A nanobody against a DUF4431 protein from Variovorax

A proline sat in a loop of the target, a DUF4431 domain-containing protein from Variovorax, and the starting nanobody gathered aromatic side chains around its ring. Nothing was measured in a laboratory: structures and outcomes alike were computed.

The target sequence was: MNHLLATLALTLFASVASAKTLPYDPAVVTLQGTLLSGNGMTPDGKKLKFPAIRLAEPISVPEDEPRDWSAEKDVVLLHMALDEKNMAAFKRLKGKPVKVTGKLFHSDNGNHQTNVLIFPVSITPVR

The starting nanobody, numbered sequentially rather than by an antibody scheme, was: DVQLVESGGGLVQPGGSLRLSCAASGRTSSARFMGWFRQAPGKEREFIGAIRLSNKKKYYALSEKGRFTISRDNSKNTLYLQMNSLRPEDTAVYYCAAIILEVEEENKLKIYWGQGTLVTVSS

Co-folded model of the target and the binder:
């Protein structure tokens, strides 16, 4: 009895993702992904946890030269700058797929854990 | 394996300048931050500044007051600290550091240190 099958079932769906391009603030954008608590560290070596969204699909963000906000490519994780309302939403929806509507901005201090951040207007569950 | 080797320390007069170097090897090209700290005798280790490798943004301690500049040469994997207008209170051991994501340790960020280089500012 012969098993002949090296089943290389590597069905690579070439992700044809031309990276979705989203602008920085003042535009309001919608991201889809999963909320998580990220593990971070400040430049001076202090550990912290930060609220984040891991995107379902990567994005690109064009430069905003007047504010010295660099273009960023292959963005998959964003630190979320939360107000009190959206912190409550984050705690309730952590680990679940969500849509986040808000404004993108670039890191400008060492406490920001990702190069691109979002300031949410709303966080809502998906299904 | 992560290796950080500082050099360029020495004796310098007040008002002088000095450039420290940190030769980096191993997994330091994947570091999130590389930076400089110092420790004067009898004092806590003090953050000077760091560079985020992904976007080259620089972050300095507020107390630094613009006398120190961090730069990096990617082709040589070397971090620099340019120190100007040196004062006796800048006398310390200066340490290079790298903050690296340890994938095999639950994706924890860990800080690695060089051995230090002594800077003495004295008449």
């Amino acid at each position: 009895m012969n098993h002949l099958l090296a089943t290389l079932a590597l069905t690579l769906f070439a992700s044809v993702a031309s990276a979705k391009t989203l602008p920085y603030d003042p535009a309001v954008v919608t991201l889809q992904g999963t909320l998580l608590s990220g593990n971070g560290m400040t430049p001076d070596g202090k550990k912290l946890k930060f609220p984040a969204i891991r995107l379902a699909e990567p994005i690109s963000v064009p430069e905003d030269e007047p504010r010295d906000w660099s273009a960023e490519k292959d963005v998959v994780l964003l630190h979320m700058a939360l107000d009190e309302k959206n912190m409550a939403a984050f705690k309730r929806l952590k680990g679940k797929p969500v849509k986040v509507t808000g404004k993108l901005f670039h890191s400008d201090n060492g406490n920001h854990q990702t190069n691109v951040l979002i300031f949410p207007v709303s966080i809502t569950p998906v299904r | 394996d992560v290796q950080l080797v500082e050099s360029g320390g020495g004796l310098v007069q007040p008002g002088g300048s000095l450039r420290l170097s940190c030769a980096a090897s191993g997994r330091t090209s994947s570091a999130r931050f590389m930076g400089w700290f110092r420790q004067a005798p009898g004092k806590e280790r003090e953050f000077i500044g760091a560079i985020r490798l992904s976007n080259k943004k620089k972050y300095y301690a507020l107390s630094e007051k613009g006398r120190f500049t961090i730069s990096r040469d990617n082709s040589k994997n070397t971090l620099y600290l340019q120190m100007n207008s040196l004062r006796p209170e800048d006398t310390a051991v200066y340490y290079c550091a790298a903050i690296i994501l340890e994938v095999e340790e639950e994706n924890k960020l860990k800080i690695y240190w060089g051995q230090g280089t002594l800077v003495t500012v004295s008449s």

The first round considered S54H/I99N, which lowered predicted affinity relative to the starting design. The binder's Ser54, in CDR2, had hydrogen-bonded to target Asn115, while Ile99, in CDR3, had rested against target Met41 and the loop proline, Pro43. The variant could not be placed reliably. Either enlarging the serine or putting an amide against nonpolar partners may have been responsible.

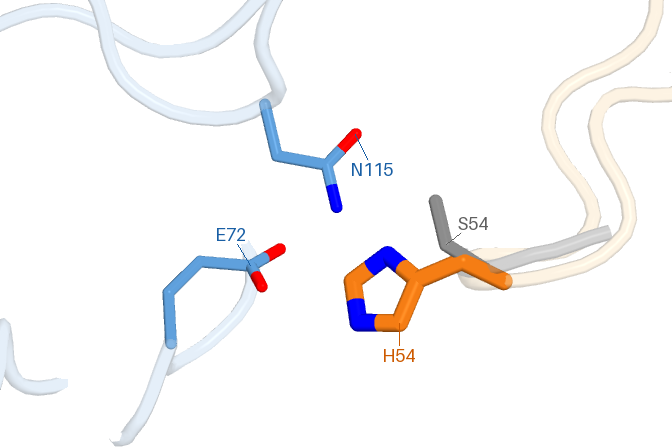
S54H is overlaid on the earlier pose near target Glu72 and Asn115, with the old side chain gray, the new one orange and target residues blue. These views use one predicted model apiece and draw its polar contacts as dashes; a bond that most other predictions lack is treated as absent in the text.

With F33L/L109D, recognition of the target was predicted to deteriorate. The binder's Phe33, in CDR1, had lain against target Thr42 and Pro43, and Leu109, in CDR3, against target Gly40 and Met41. No dependable pose emerged, but the pair removed an aromatic face and put a charge at a nonpolar contact.

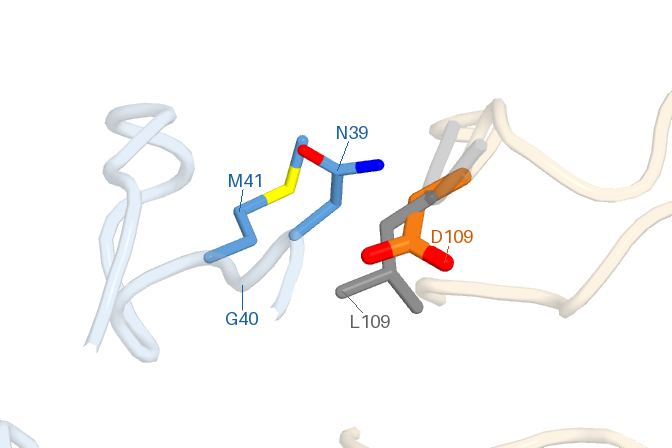
L109D is overlaid on the earlier pose near target Asn39, Gly40 and Met41.

Modelled binding after N55R/I99L was worse than that of the running best, still the starting design. Asn55 of CDR2 had only grazed target His106 and Ser107, whereas the binder's Ile99 had met target Met41 and Pro43. Since leucine preserved hydrophobicity, shape may have mattered at position 99, although the pose was uncertain and the bulky arginine was equally suspect.

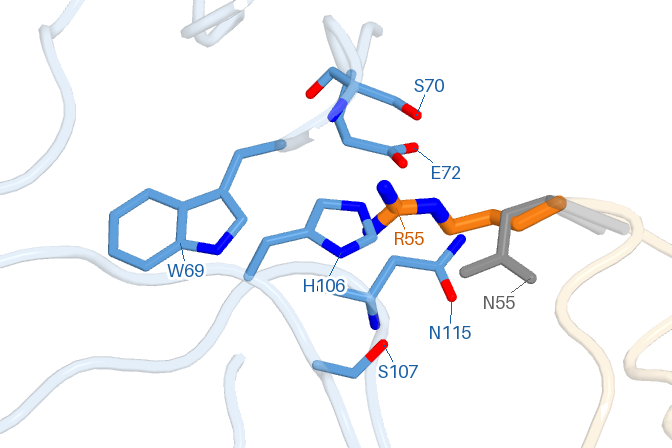
N55R is overlaid on the earlier pose near target His106, Ser107 and Asn115.

The K108T/L109R variant performed better in prediction and became the running best. In CDR3, Arg109 kept the leucine's contacts with target Gly40 and Met41, reached Asn39 and Lys47, and hydrogen-bonded to the backbone of Gly40 and Leu48. The binder's Leu101 and Ile111 also gained contacts. Position 108 had no steady partner before or after, so the arginine's long stem and hydrogen-bonding tip were the likelier cause, despite the like charge of target Lys49 nearby.

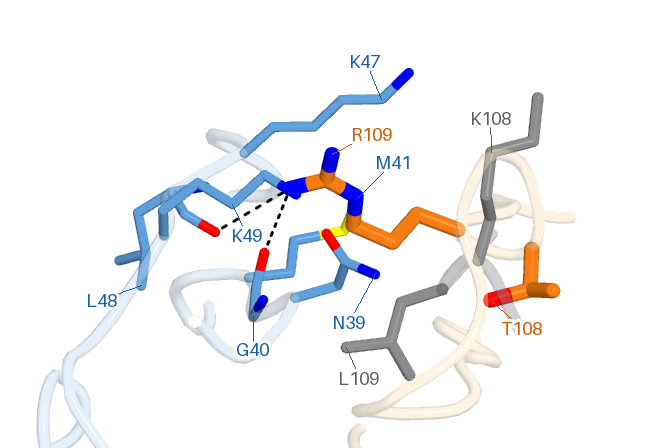
K108T/L109R is shown with target Asn39 to Met41 and Lys47 to Lys49.

F33V/L101T was computed to be a probable impairment, and a large one. The binder's Phe33 had covered target Thr42 and Pro43, and Leu101 of CDR3 had touched target Gly40 and Met41. The shorter side chains plausibly left this surface poorly covered, though no trustworthy pose was available to show it.

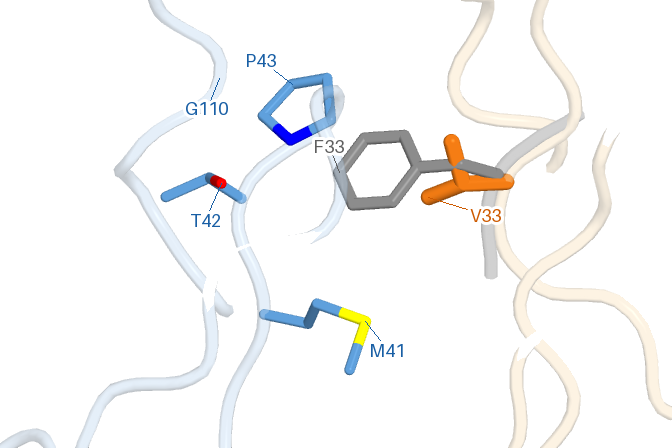
F33V is overlaid on the earlier pose near target Thr42, Pro43 and Gly110.

Next came F33H/E106N, which sharply lowered predicted affinity and left the binder's placement unresolved. Histidine offered a smaller, more polar ring to target Pro43, and asparagine lacked the charge with which Glu106 of CDR3 had formed a salt bridge to target Lys49. The two costs could not be separated.

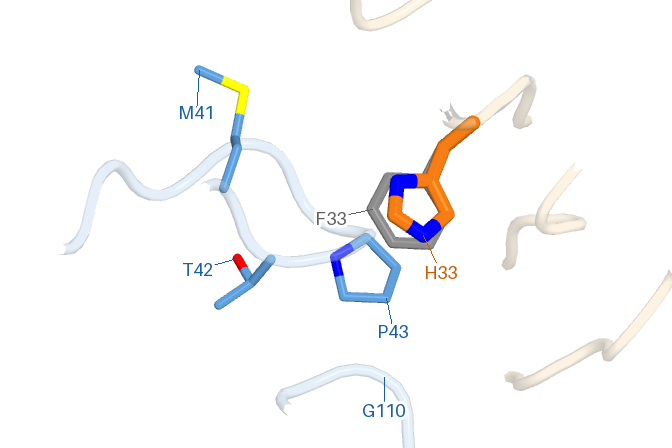
F33H is overlaid on the earlier pose near target Thr42, Pro43 and Gly110.

With V103P/E104R, recognition was expected to deteriorate greatly. In CDR3, Val103 had nestled against target Gly38, Phe50 and Leu77 while its backbone hydrogen-bonded to target Asn39, and the binder's Glu104 had paired with target Arg54. The variant found no convincing pose. Proline lacks a backbone NH and arginine reversed the charge, so either could have loosened the loop from the target's strands.

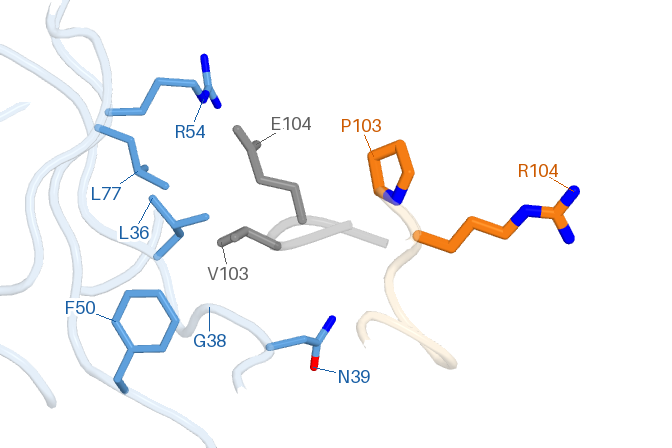
V103P/E104R is overlaid on the earlier pose near target Asn39, Phe50, Arg54 and Leu77.

Predicted binding after R109Y/I111L was worse than that of the running best. In a shifted pose, the binder's Tyr109 hydrogen-bonded to the target backbone at Asn39 and Gln113, but the arginine's bonds to target Gly40 and Leu48 were gone. The binder's Leu111 kept target Met41 and lost Gly45. New bonds from the binder's Arg32 and Arg52 apparently did not compensate.

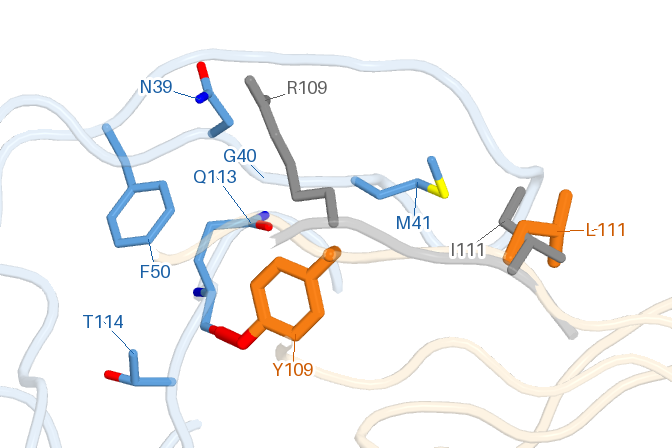
R109Y/I111L is shown near target Asn39, Gly40, Met41 and Gln113, with the old binder overlaid on the new pose.

The A50V/L101I variant was predicted to perform far worse than the running best. Ala50 of CDR2 had sat against target Pro43, and the binder's Leu101 against target Gly40 and Met41. Both replacements stayed nonpolar but branched close to the backbone, which suggested crowding, although no reliable structure confirmed it.

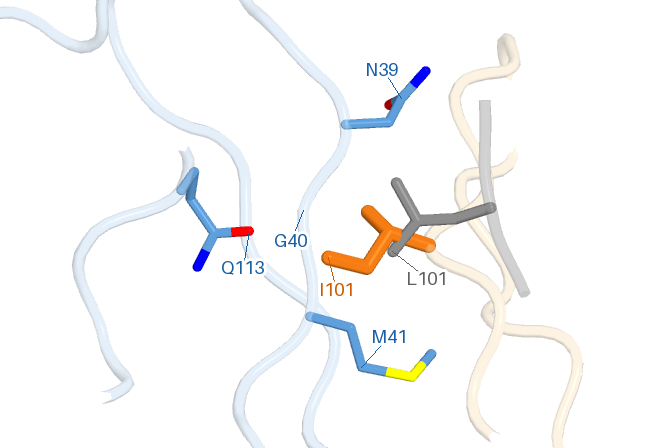
L101I is overlaid on the earlier pose near target Gly40, Met41 and Gln113.

For A50L/Y59E, the prediction was a severe impairment. In CDR2, Ala50 and Tyr59 had both bordered target Pro43, with the tyrosine extending to target Asn109 and Gly110. The new pose was doubtful. Leucine may have taken the proline's space, and glutamate exchanged a broad ring for a charge.

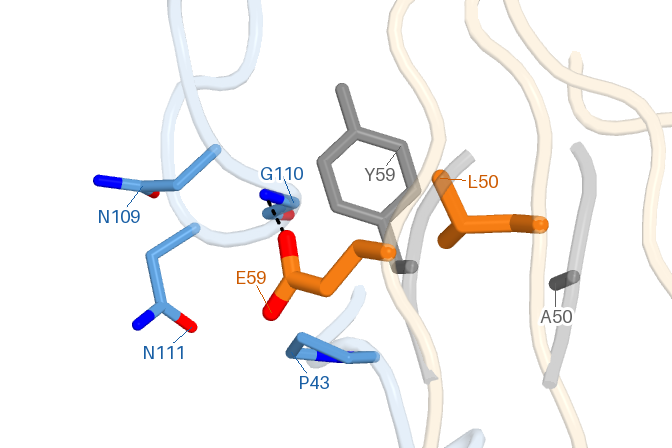
A50L/Y59E is shown with target Pro43, Asn109 and Gly110.

R32Q/N55G neither raised nor lowered predicted affinity appreciably, and was not carried forward. Arg32 of CDR1 had hydrogen-bonded to target Gln113, and glutamine bonded to that residue's backbone. Glycine gave up the bond from the binder's Asn55 to target Ser107, but the binder's Arg52 took over that partner as the pose shifted. Such gains seemed to offset contacts lost in CDR3.

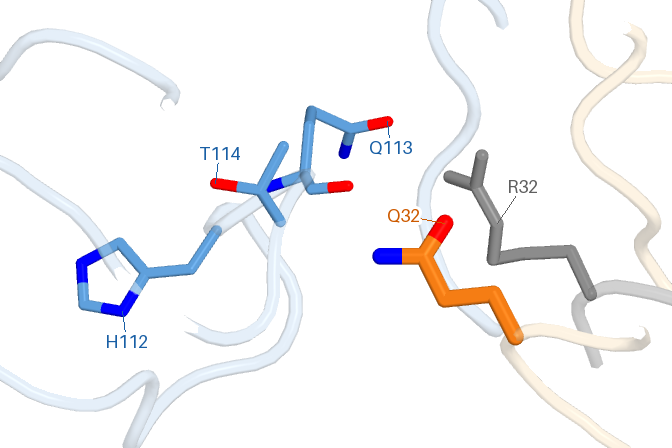
R32Q is shown with target His112, Gln113 and Thr114.

With F33R/R109S, modelled recognition deteriorated steeply, and no settled pose was found. A charged side chain replaced the ring beside target Pro43, while serine was probably too short to reproduce the arginine's bonds to target Gly40 and Leu48.

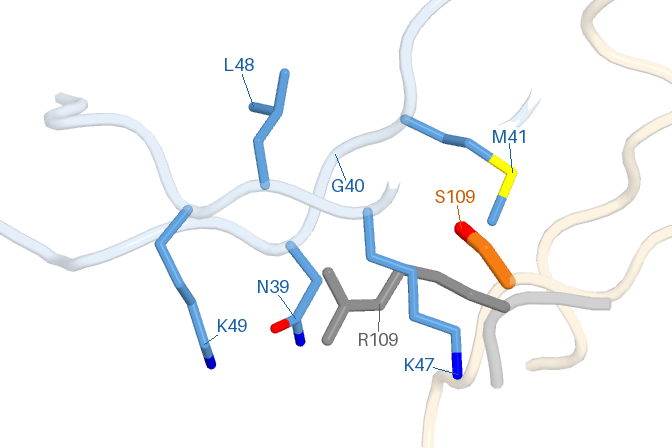
R109S is overlaid on the earlier pose near target Gly40, Met41, Lys47 and Leu48.

Predicted binding after Y59F/I111L was better than that of the running best, and both replacements were kept. Without the hydroxyl, the binder's Phe59 retained target Pro43, Asn109 and Gly110 and added Asp108. As the pose shifted, the binder's Lys57 formed a salt bridge with target Asp108, and its Arg52 bonded to the target backbone at Asp108 and Asn109. The binder's Leu111 only brushed target Met41 and Gly45, so closer engagement of CDR2 was the more plausible explanation.

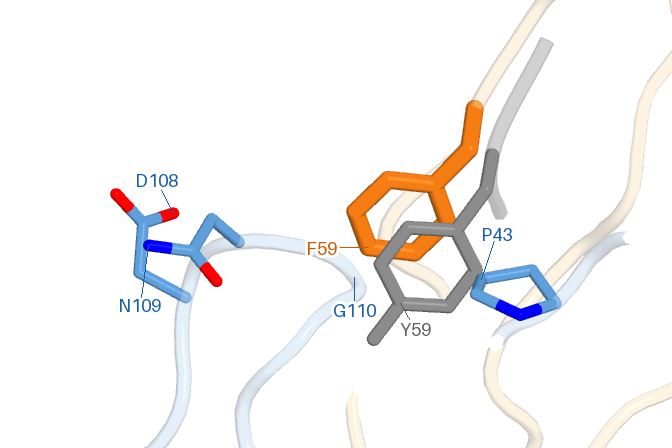
Y59F is shown with target Pro43, Asp108, Asn109 and Gly110.

The R32I/K110L variant performed far better in prediction and became the running best. Lys110 of CDR3 had scarcely reached target Met41, whereas leucine settled against target Asn39 and Gly40. The binder's Arg32 had by then no steady partner, and isoleucine merely skimmed target Gln113. The pose moved again, bringing the binder's Phe33, Ala50 and Leu101 against target Gly110, Pro43 and Phe50, respectively. Better nonpolar packing may have outweighed the hydrogen bonds lost, though neither replacement was tested alone.

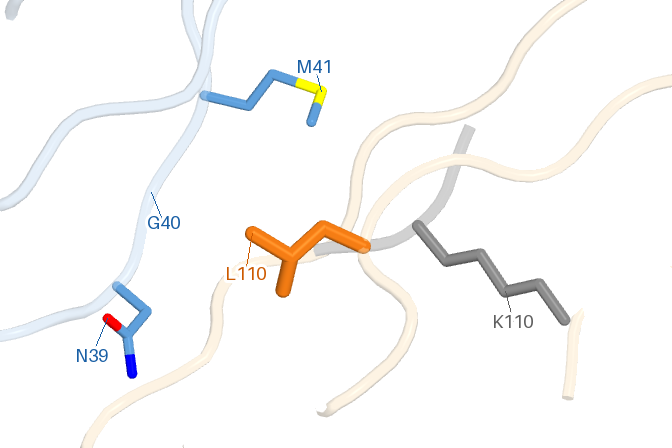
K110L is shown with target Asn39, Gly40 and Met41.

I32L/E104M was computed to be a probable impairment. The binder's Leu32 made fuller contact with target Gln113, and its Met104 found target Leu77. However, the salt bridge to target Arg54 disappeared, as did the contact of the binder's Val103 with target Leu36. The added packing apparently did not repay those losses.

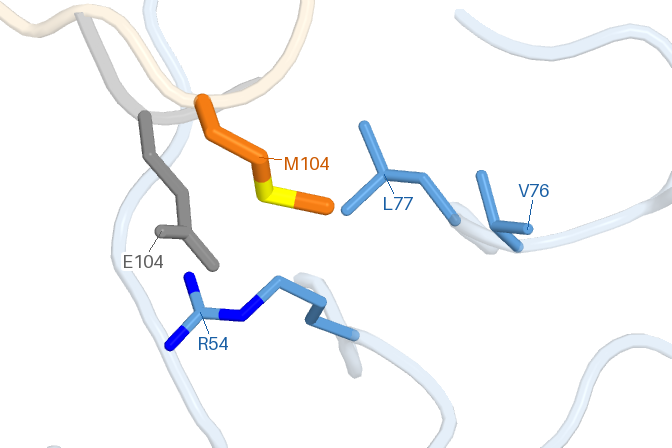
E104M is shown near target Arg54, Val76 and Leu77, with the old binder overlaid on the new pose.

The best design overall carried R32I/Y59F/K108T/L109R/K110L/I111L. It was predicted to bind far better than the start, with moderate confidence in its interface.

Its sequence was: DVQLVESGGGLVQPGGSLRLSCAASGRTSSAIFMGWFRQAPGKEREFIGAIRLSNKKKFYALSEKGRFTISRDNSKNTLYLQMNSLRPEDTAVYYCAAIILEVEEENTRLLYWGQGTLVTVSS

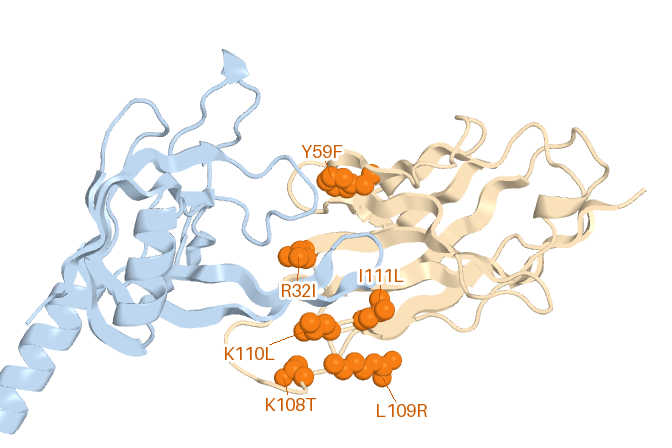
The final complex is shown with the target pale blue, the binder pale orange and the side chains that differ from the start as orange spheres.

The predictions favored a binder that enclosed target Pro43 with phenylalanines at 33, 47 and 59, a small alanine at 50 and isoleucine at 99. Along the target's strands they favored nonpolar side chains in CDR3, namely Leu101, Val103, Leu110 and Leu111. The binder's Ile32 and Arg109 arrived in improving pairs, although neither was among the final design's main contacts. Polar partners completed the fit: the binder's Lys57, Glu104 and Glu106 paired with target Asp108, Arg54 and Lys49, respectively, its Arg52 bonded to target backbone, and its Ser54 bonded to target Asn115.

Because replacements came in pairs, the cautions remained inferences. The predictions disfavored variants that removed the phenyl ring at binder position 33, enlarged Ala50, reshaped Ile99 or Leu101 even conservatively, put proline at 103, or gave up the acidic side chains facing target Arg54 and Lys49.